# Nanobody variants against a DUF1330 domain-containing protein

The nanobody covered a surface formed by a helix, neighbouring strands and their adjoining loops on a DUF1330 domain-containing protein from Actinomycetota. The helix offered a small nonpolar patch between charged residues, while the strands and loops presented arginines and exposed backbone.

Target sequence: MAGYAIITTEVRDESKHAEFLAGVTEAVKAHGGKFLVRGGRTETVAGNWTPSRVAVIEFESYEEAIRWENSSELAAIKGLRDESADVSKIIVEGV

Starting nanobody (VHH) sequence: QVQLQESGGGLVQAGGSLRLSCAASGRGTVFISVGWFRKAPGKEREFVAAIELDDDRTYYADSVKGRFAFSRDNAKNTVYLQMNSLKPEDTAVYYCVANYEGVYQLVRHPEFNYWGQGTQVTVSS

The predicted pose of the binder on its target:
Amino acid sequence: MAGYAIITTEVRDESKHAEFLAGVTEAVKAHGGKFLVRGGRTETVAGNWTPSRVAVIEFESYEEAIRWENSSELAAIKGLRDESADVSKIIVEGV
Amino acid sequence: QVQLQESGGGLVQAGGSLRLSCAASGRGTVFISVGWFRKAPGKEREFVAAIELDDDRTYYADSVKGRFAFSRDNAKNTVYLQMNSLKPEDTAVYYCVANYEGVYQLVRHPEFNYWGQGTQVTVSS
């Protein structure tokens, strides 16, 4: 069963966020992840959830998604994320 | 410190063809989307074309659709824009752009793209 990271981002500093995105993209690929959504068009169709930027990343398994989340590659760029954006992230198992 | 380098501009007669190249170098060259904007004298900068690098989906401005086409060489980290049936109205400086997000962000917020220095395309009548 695949694992998915679902991420919403409210960007405060676009320049620093772009540096973070470069590092994240490399980390995702190093763990066999694939971006299914990255900053695509969004529309709220029900409720009051209005994220401005959404990413969805598919990993080979839930466990691999967790390994990516806890990876040294992501840890190395956490400062860029914290300086540039407010991020919410969940990891979910697929069917 | 990504750098985008365009090449392939020049002077061509109307009806002719040019192929633009955009090569990325430096660290952080793993982009999600690449595209082209152009700026003609007295006009606003406008979107020309873009490609989603993960699945090769392409997007074209209406004014170039059917005449311009993308291709790429992943080994050289290079995209190409083949420009056919060129018109005097295509005269502009063409800028390669790249983004770590998809084409939607590349087009909607062009100020957040990485930009090349531009290459002149001149189409004489």
């Amino acid at each position: 069963m695949a694992g998915y990271a679902i991420i919403t981002t409210e960007v405060r500093d676009e320049s620093k966020h772009a540096e973070f995105l470069a590092g994240v993209t490399e980390a995702v690929k190093a763990h066999g992840g694939k971006f299914l959504v990255r900053g695509g068009r969004t529309e709220t169709v029900a409720g009051n959830w209005t994220p401005s930027r959404v990413a969805v990343i598919e990993f080979e398994s839930y466990e691999e998604a967790i390994r990516w989340e806890n990876s040294s590659e992501l840890a190395a760029i956490k400062g860029l994320r914290d300086e540039s954006a407010d991020v919410s992230k969940i990891i979910v198992e697929g069917v | 410190q990504v750098q985008l380098q365009e090449s392939g501009g020049g002077l061509v007669q109307a009806g002719g063809s040019l192929r633009l190249s955009c090569a990325a170098s430096g660290r952080g060259t793993v982009f999600i989307s690449v595209g082209w904007f152009r700026k003609a004298p007295g006009k606003e900068r406008e979107f020309v074309a873009a490609i989603e690098l993960d699945d090769d989906r392409t997007y074209y401005a209406d004014s170039v659709k059917g005449r311009f086409a993308f291709s790429r060489d992943n080994a050289k980290n290079t995209v190409y824009l083949q420009m056919n049936s060129l018109k005097p109205e295509d005269t502009a400086v063409y800028y390669c752009v790249a983004n770590y997000e998809g084409v939607y962000q590349l087009v909607r917020h062009p100020e957040f793209n990485y930009w090349g220095q531009g290459t002149q395309v001149t189409v004489s009548s």

Residues are numbered sequentially along each chain, without an antibody numbering scheme. All structures and effects described here were computed, and none was confirmed by experiment.

At the start, the binder's CDR1 lay against target Thr25, Lys29 and Phe35. Its CDR3 spanned the target's helix from Glu14 to Ala22, the segment from Arg38 to Arg41, and Arg53. Each variant was compared with its parent, the best design up to that point.

## 1. V30D/G102S

Modelled in complex with the target, the V30D/G102S variant was seemingly a stronger binder, and it became the parent. Binder Val30 had rested against target Thr25 and Lys29, whereas Asp30 formed a salt bridge with the lysine. Ser102 kept the glycine's main-chain hydrogen bond to target Arg38 and also engaged that backbone through its hydroxyl. Binder Gln105 gained a hydrogen bond to target Arg53. Either substitution could have supplied the benefit.

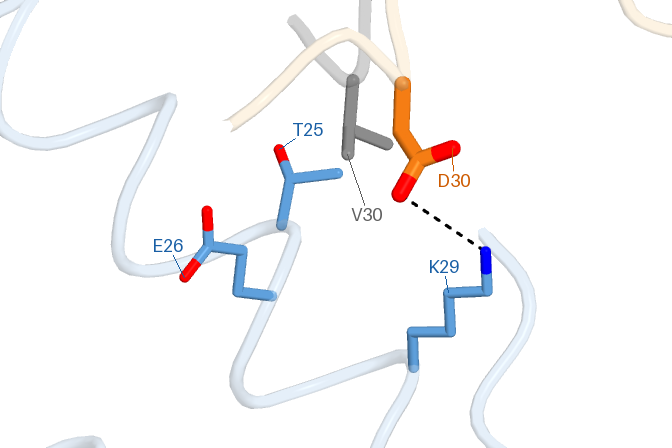
V30D beside target Thr25, Glu26 and Lys29, with the old side chain gray, the new one orange and target residues blue. Each close-up shows one of several predicted models, with close polar atoms joined by dashes; the text counts only contacts that most of the models share.

## 2. S102N/R108Q

Introducing S102N/R108Q sharply lowered predicted affinity, and the parent was kept. Binder Ser102 had bonded to the backbone of target Arg38, while Arg108 had no consistent partner. The variant could not be placed reliably, so a poor fit of the longer asparagine against that backbone was only a plausible explanation.

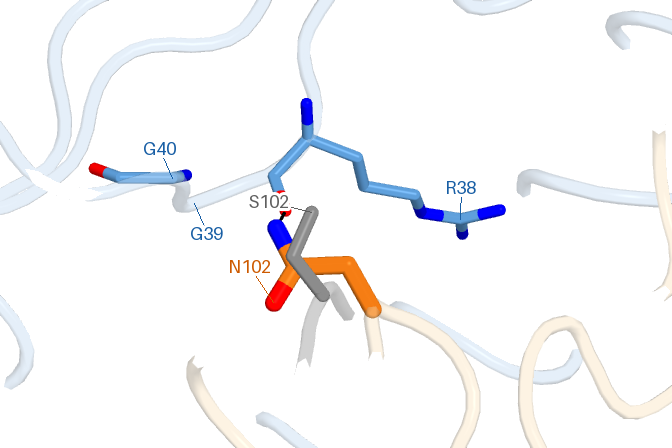
S102N near target Arg38, Gly39 and Gly40.

## 3. Y100W/E101D

Y100W/E101D was computed to be a strongly affinity-reducing change and was dropped. Binder Trp100 still covered target Leu21 and Ala22 but exchanged Thr25 for Ala18. Asp101 retained the salt bridge to target Arg53 while losing Leu21 and Gly39, and binder Gln105 lost its hydrogen bond to Arg53. Preserving aromatic character and charge was apparently insufficient when shape and reach changed.

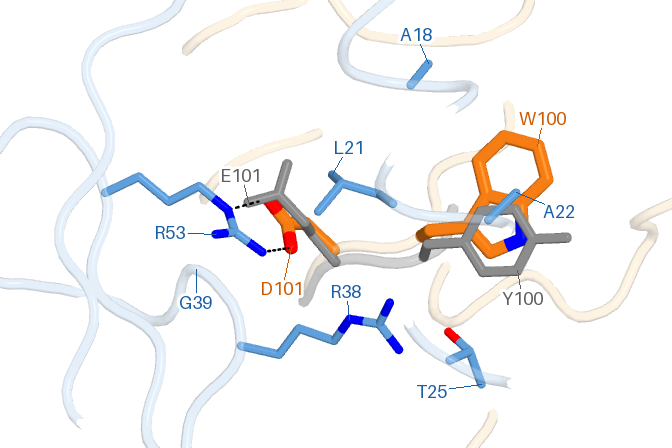
Y100W/E101D among target Ala18, Leu21, Thr25, Arg38 and Arg53.

## 4. S102H/Q105N

The S102H/Q105N change greatly decreased modelled affinity and was not kept. In the parent, Ser102 and Gln105 had hydrogen-bonded to target Arg38, Gly39 and Arg53. Histidine may have been too bulky and asparagine too short to maintain that network, but no dependable binding arrangement emerged to show it.

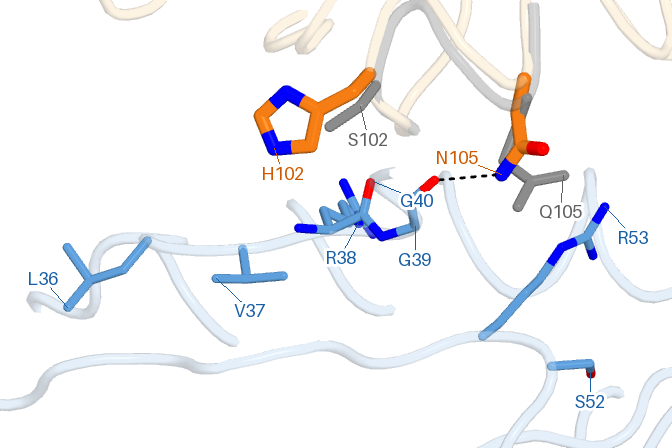
S102H/Q105N near target Arg38, Gly39, Ser52 and Arg53.

## 5. G28A/E101L

The G28A/E101L variant was predicted to be a much weaker binder, so the parent stood. Binder Gly28 had only grazed target Glu26, whereas Glu101 had lain against Leu21, Arg38 and Gly39 and paired with Arg53. Leucine cannot form that salt bridge, a likely cost, although the variant's placement was uncertain.

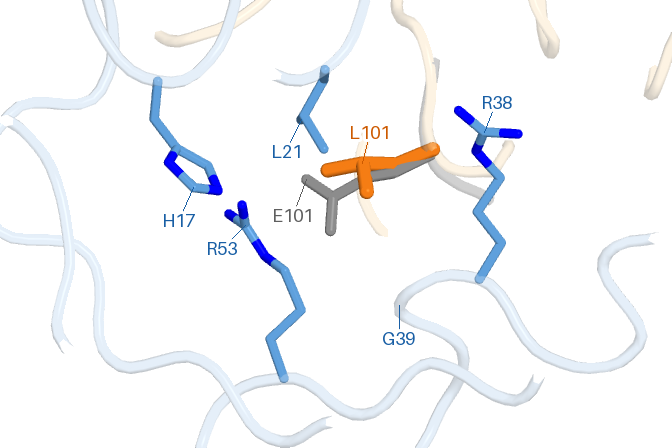
E101L beside target Leu21, Arg38 and Arg53.

## 6. Y100M/Q105D

Introducing Y100M/Q105D lowered expected affinity severely, and neither substitution was retained. Methionine removed the binder ring that had covered target Leu21, Ala22 and Thr25. Aspartate lacked the glutamine amide that could donate a hydrogen bond to the backbone of target Gly39. With no trustworthy model of the complex, the contribution of each remained open.

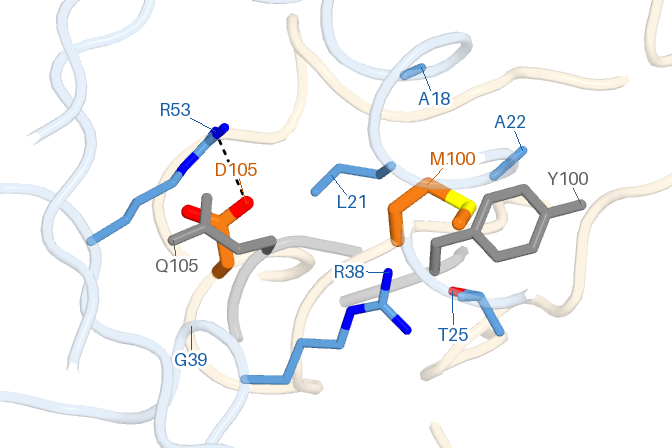
Y100M/Q105D with target Leu21, Ala22, Thr25, Gly39 and Arg53.

## 7. G28Q/E101K

G28Q/E101K was a heavily affinity-reducing change in the prediction and was set aside. Binder position 28 was peripheral, but lysine at 101 reversed the charge facing target Arg38 and Arg53. Repulsion was a reasonable inference from the parent's structure, since the variant itself had no well-defined position on the target.

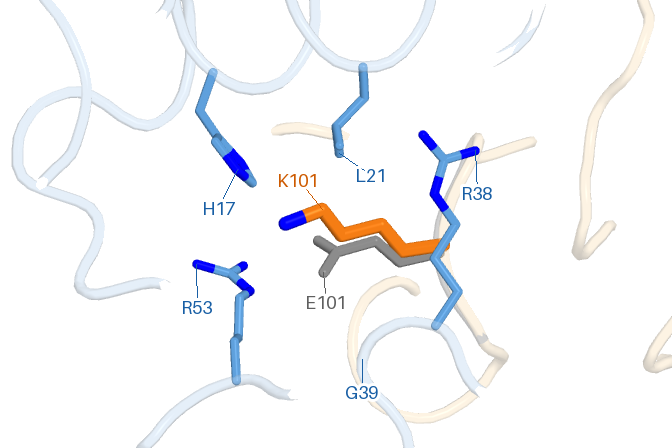
E101K, with the variant laid onto the parent's pose, near target Leu21, Arg38 and Arg53.

## 8. D54L/F112S

The D54L/F112S change increased predicted affinity, and this variant became the parent. Binder position 54, in CDR2, went from brushing target Lys34 to brushing Phe35. Ser112 touched target Glu14 as the phenylalanine had, but binder His109 and Glu111 now also reached Glu14, with His109 forming a hydrogen bond. The smaller side chain may have let this end of CDR3 settle against the helix, though neither substitution was tested alone.

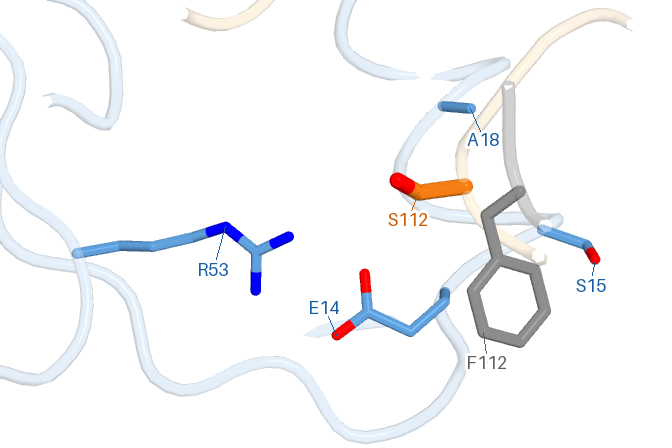
F112S near target Glu14, Ser15, Ala18 and Arg53.

## 9. Y100Q/S102W

As modelled, the Y100Q/S102W variant appeared to bind far more weakly, and it was discarded. Binder Gln100 stayed against target Leu21 and Ala22 and added hydrogen bonds to Thr25 and Arg38. Trp102 spread over target Val37, Arg38 and Gly40 but gave up the serine's hydroxyl bond, and binder Gln105 lost its bond to target Arg53. The new contacts apparently did not repay those losses and the removal of the tyrosine ring.

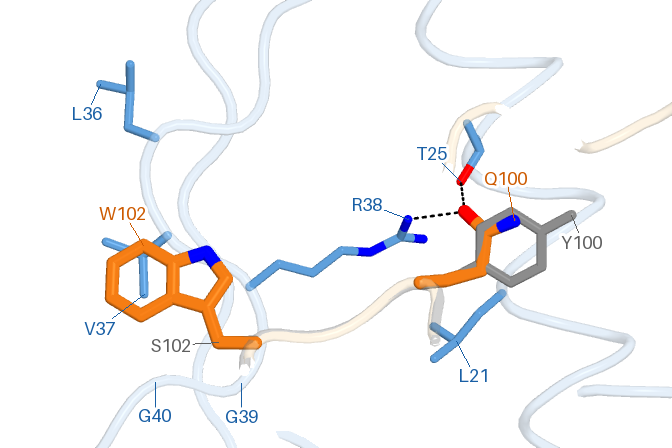
Y100Q/S102W among target Leu21, Thr25, Val37, Arg38 and Gly40.

## 10. D30P/Q105N

Introducing D30P/Q105N cut computed affinity sharply, leaving the parent in place. Binder Pro30 lost the salt bridge to target Lys29, and neighbouring Thr29 met target Thr25 and Glu26 instead. Asn105 still bonded to target Gly39 but no longer to Arg53, and binder Tyr100 lost contact with Thr25. Both substitutions removed a polar link, so both may have contributed.

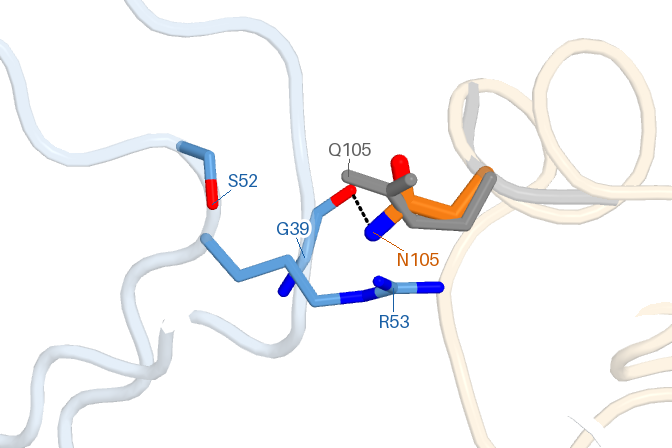
Q105N beside target Gly39, Ser52 and Arg53.

## 11. L54I/E111M

L54I/E111M was predicted to be roughly affinity-neutral and was not carried forward. Binder Ile54 lost the faint contact with target Phe35, and Met111 only skimmed Glu14 and Ser15, where the glutamate had rested on Glu14. Binder Tyr114 gained contact with target Ala18 as Gln105 lost its bond to Arg53. These shifts were presumably small or offsetting.

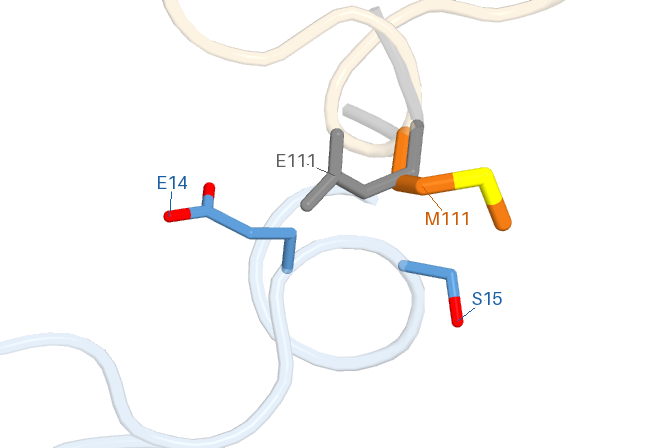
E111M near target Glu14 and Ser15.

## 12. D30W/S102T

The D30W/S102T change decreased modelled affinity, and the parent remained. Binder Trp30 lay against target Thr25 and Lys29, giving up the salt bridge while removing a negative charge near Glu26. Thr102 kept the main-chain bond to target Arg38, but its hydroxyl switched to the backbone of Gly39. The added nonpolar contact seemingly failed to compensate for the altered polar ones.

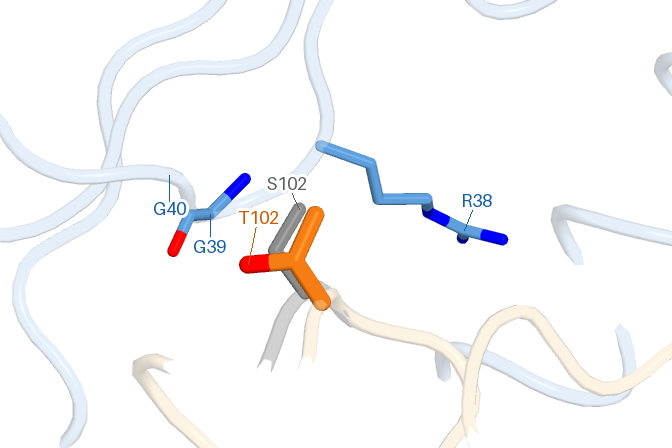
S102T alongside target Arg38, Gly39 and Gly40.

## 13. Y100Q/E101K

The Y100Q/E101K variant was expected to bind much more weakly and was rejected. It removed the binder's ring from the target helix and put a positive charge where Glu101 had paired with target Arg53. Its binding geometry was unresolved, but the result agreed with the earlier variants carrying either substitution.

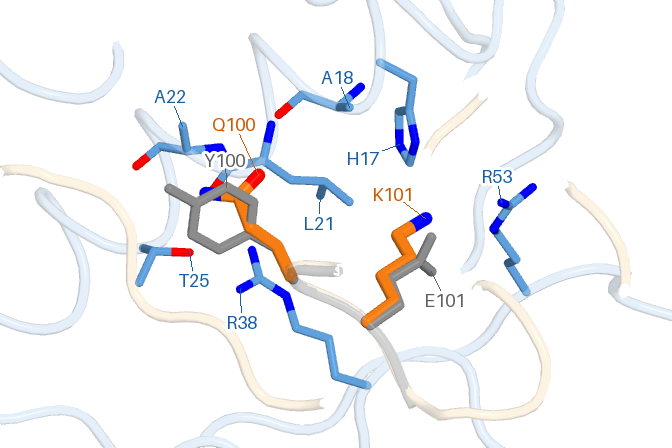
Y100Q/E101K, superimposed on the parent's pose, with target Leu21, Thr25, Arg38 and Arg53.

## 14. Y104Q/S112R

Introducing Y104Q/S112R greatly lowered predicted affinity, and the pair was dropped. Binder Tyr104 had covered target Gly40 and Arg41; Gln104 kept only Arg41, bonding to its backbone. Arg112 reached target Val11 and formed a salt bridge with Glu14. However, binder His109 left Glu14, binder Glu111 sat close to that like charge, and Gln105 no longer lay against target Arg53. The new salt bridge may have come at the expense of its surroundings.

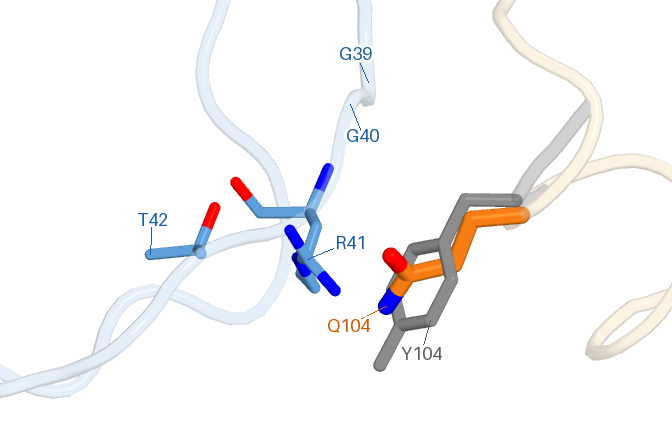
Y104Q beside target Gly39, Gly40, Arg41 and Thr42.

## 15. E101I/S102T

E101I/S102T was an affinity-reducing change in the model and was not adopted. Binder Ile101 touched only target Arg38, losing Leu21, Gly39 and the Arg53 salt bridge, while the Thr102 hydroxyl again turned to Gly39. Binder His109 lost its bond to target Glu14. A new salt bridge from binder Arg27 to target Glu26 may have softened the decline.

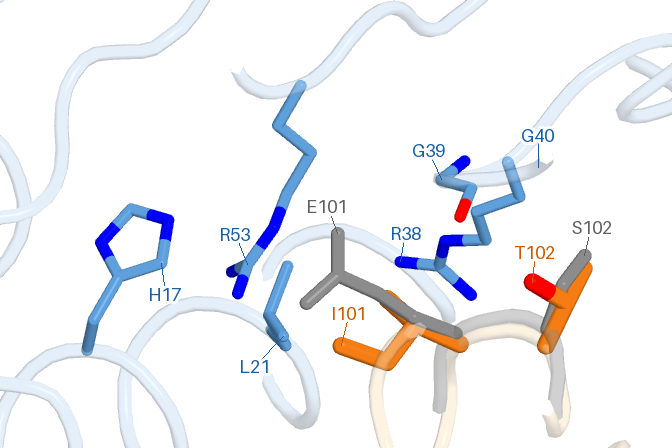
E101I/S102T among target Leu21, Arg38, Gly39 and Arg53.

## 16. E101I/E111N

The E101I/E111N change decreased computed affinity steeply, so the parent was retained. Binder Ile101 contacted target Leu21, Arg38 and Arg53 without a salt bridge, and Asn111 stayed on Glu14. The side-chain bonds of binder Ser102 and Gln105 moved from target Arg38 and Arg53 to the backbones of Gly39 and Ser52. Filling the space at 101 seemed a poor replacement for its charge.

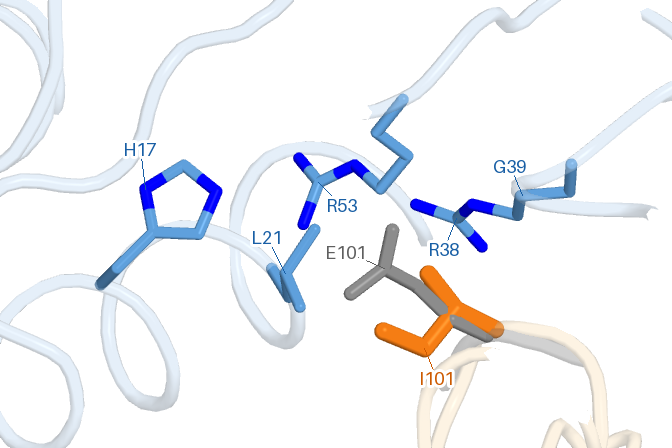
E101I near target His17, Leu21, Arg38 and Arg53.

## 17. L54A/R108Y

Modelled with the target, the L54A/R108Y variant was seemingly no different as a binder, and the parent stayed. Binder Leu54 and Arg108 had made only glancing contact with target Phe35 and Ser52, respectively, and neither replacement found a stable partner. Binder Tyr114 reached target Ala18, while Glu111 lay near the like charge of target Glu14. Both substituted positions appeared peripheral.

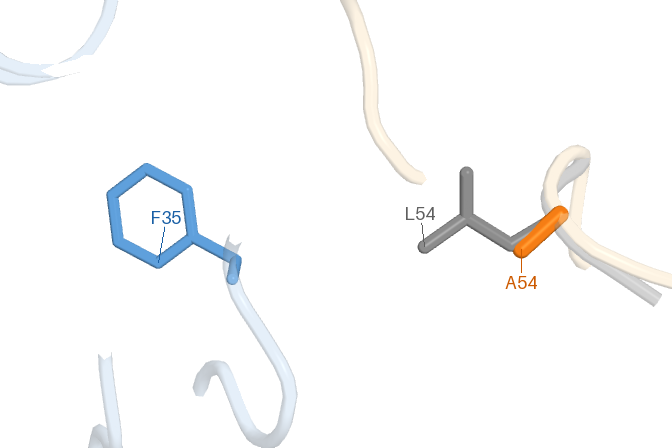
L54A near target Phe35.

## 18. E101F/Y104Q

Introducing E101F/Y104Q lowered expected affinity by a wide margin, and it was set aside. Phenylalanine put an uncharged ring where the binder had paired with target Arg53, and glutamine replaced the ring over target Gly40 and Arg41. No reliable complex was obtained, but the loss was consistent with the other replacements of Glu101.

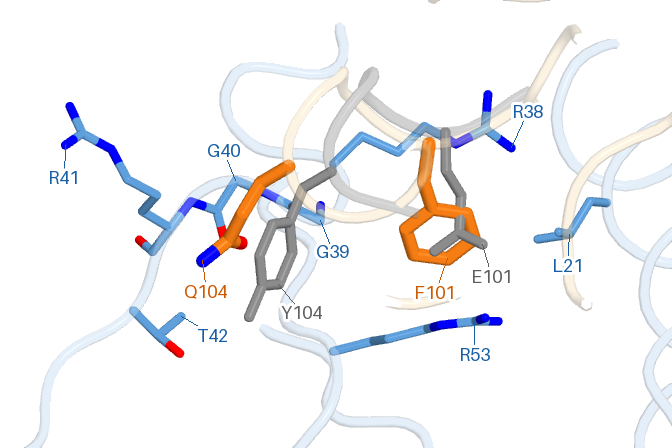
E101F/Y104Q with target Leu21, Arg38, Gly40, Arg41 and Arg53.

## 19. Y104G/S112A

Y104G/S112A was computed to be about affinity-neutral and did not replace the parent. Binder Gly104 lost the contacts with target Gly40 and Arg41, while Ala112 stayed against Glu14. Neither the tyrosine ring nor the serine hydroxyl appeared essential. The large losses in the Y104Q variants therefore more likely arose from the accompanying substitutions, or from glutamine itself, than from the missing ring.

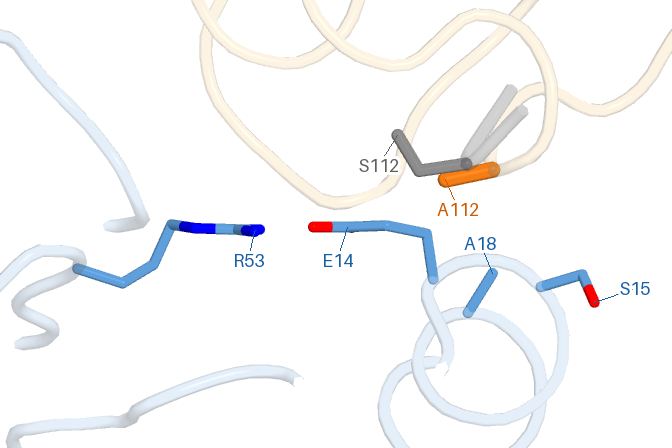
S112A beside target Glu14, Ser15, Ala18 and Arg53.

## The final design

The best design was variant 8, which carried V30D/D54L/G102S/F112S relative to the start. It was predicted to bind far better than the starting nanobody, with moderate confidence in the modelled interface.

Final sequence: QVQLQESGGGLVQAGGSLRLSCAASGRGTDFISVGWFRKAPGKEREFVAAIELLDDRTYYADSVKGRFAFSRDNAKNTVYLQMNSLKPEDTAVYYCVANYESVYQLVRHPESNYWGQGTQVTVSS

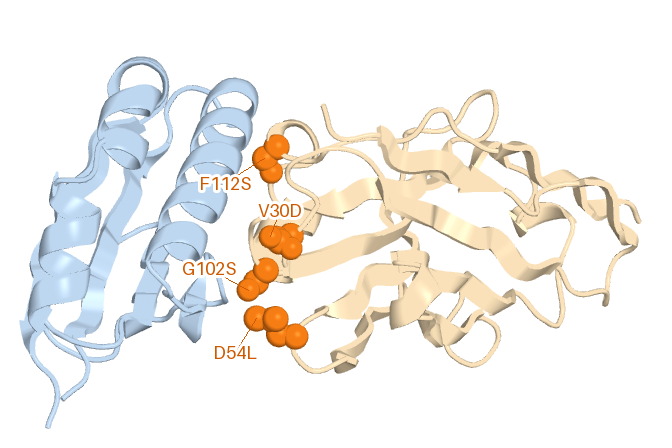
The final complex, with the target pale blue, the binder pale orange and the side chains of V30D/D54L/G102S/F112S as orange spheres.

## What this target wants from a binder

The predictions favored an interface carried by binder positions 100, 101, 102 and 105, although substitutions always came in pairs and individual preferences are inferred. Glutamate at 101 had the most support, combining a charge for target Arg53 with enough reach for Leu21. Every variant with a shorter acid, a hydrophobic residue or lysine there fared worse. Tyrosine at 100 suited the target's Leu21, Ala22 and Thr25 patch. Serine at 102 offered a small hydrogen-bond donor to the backbone of target Arg38, and glutamine at 105 was long enough to bond to both Gly39 and Arg53.

At the edges, the predictions favored aspartate at binder position 30, opposite target Lys29, and a small residue such as serine or alanine at 112, with binder His109 reaching target Glu14. Binder positions 54, 104, 108 and 111 each accepted at least one substitution with little predicted effect.

The models argued against removing the charge at binder position 30 or 101, enlarging 102 beyond serine, shortening 105, replacing Tyr100 or placing arginine at 112. Extra contacts elsewhere did not make up for disturbing the polar network around target Arg38, Gly39 and Arg53.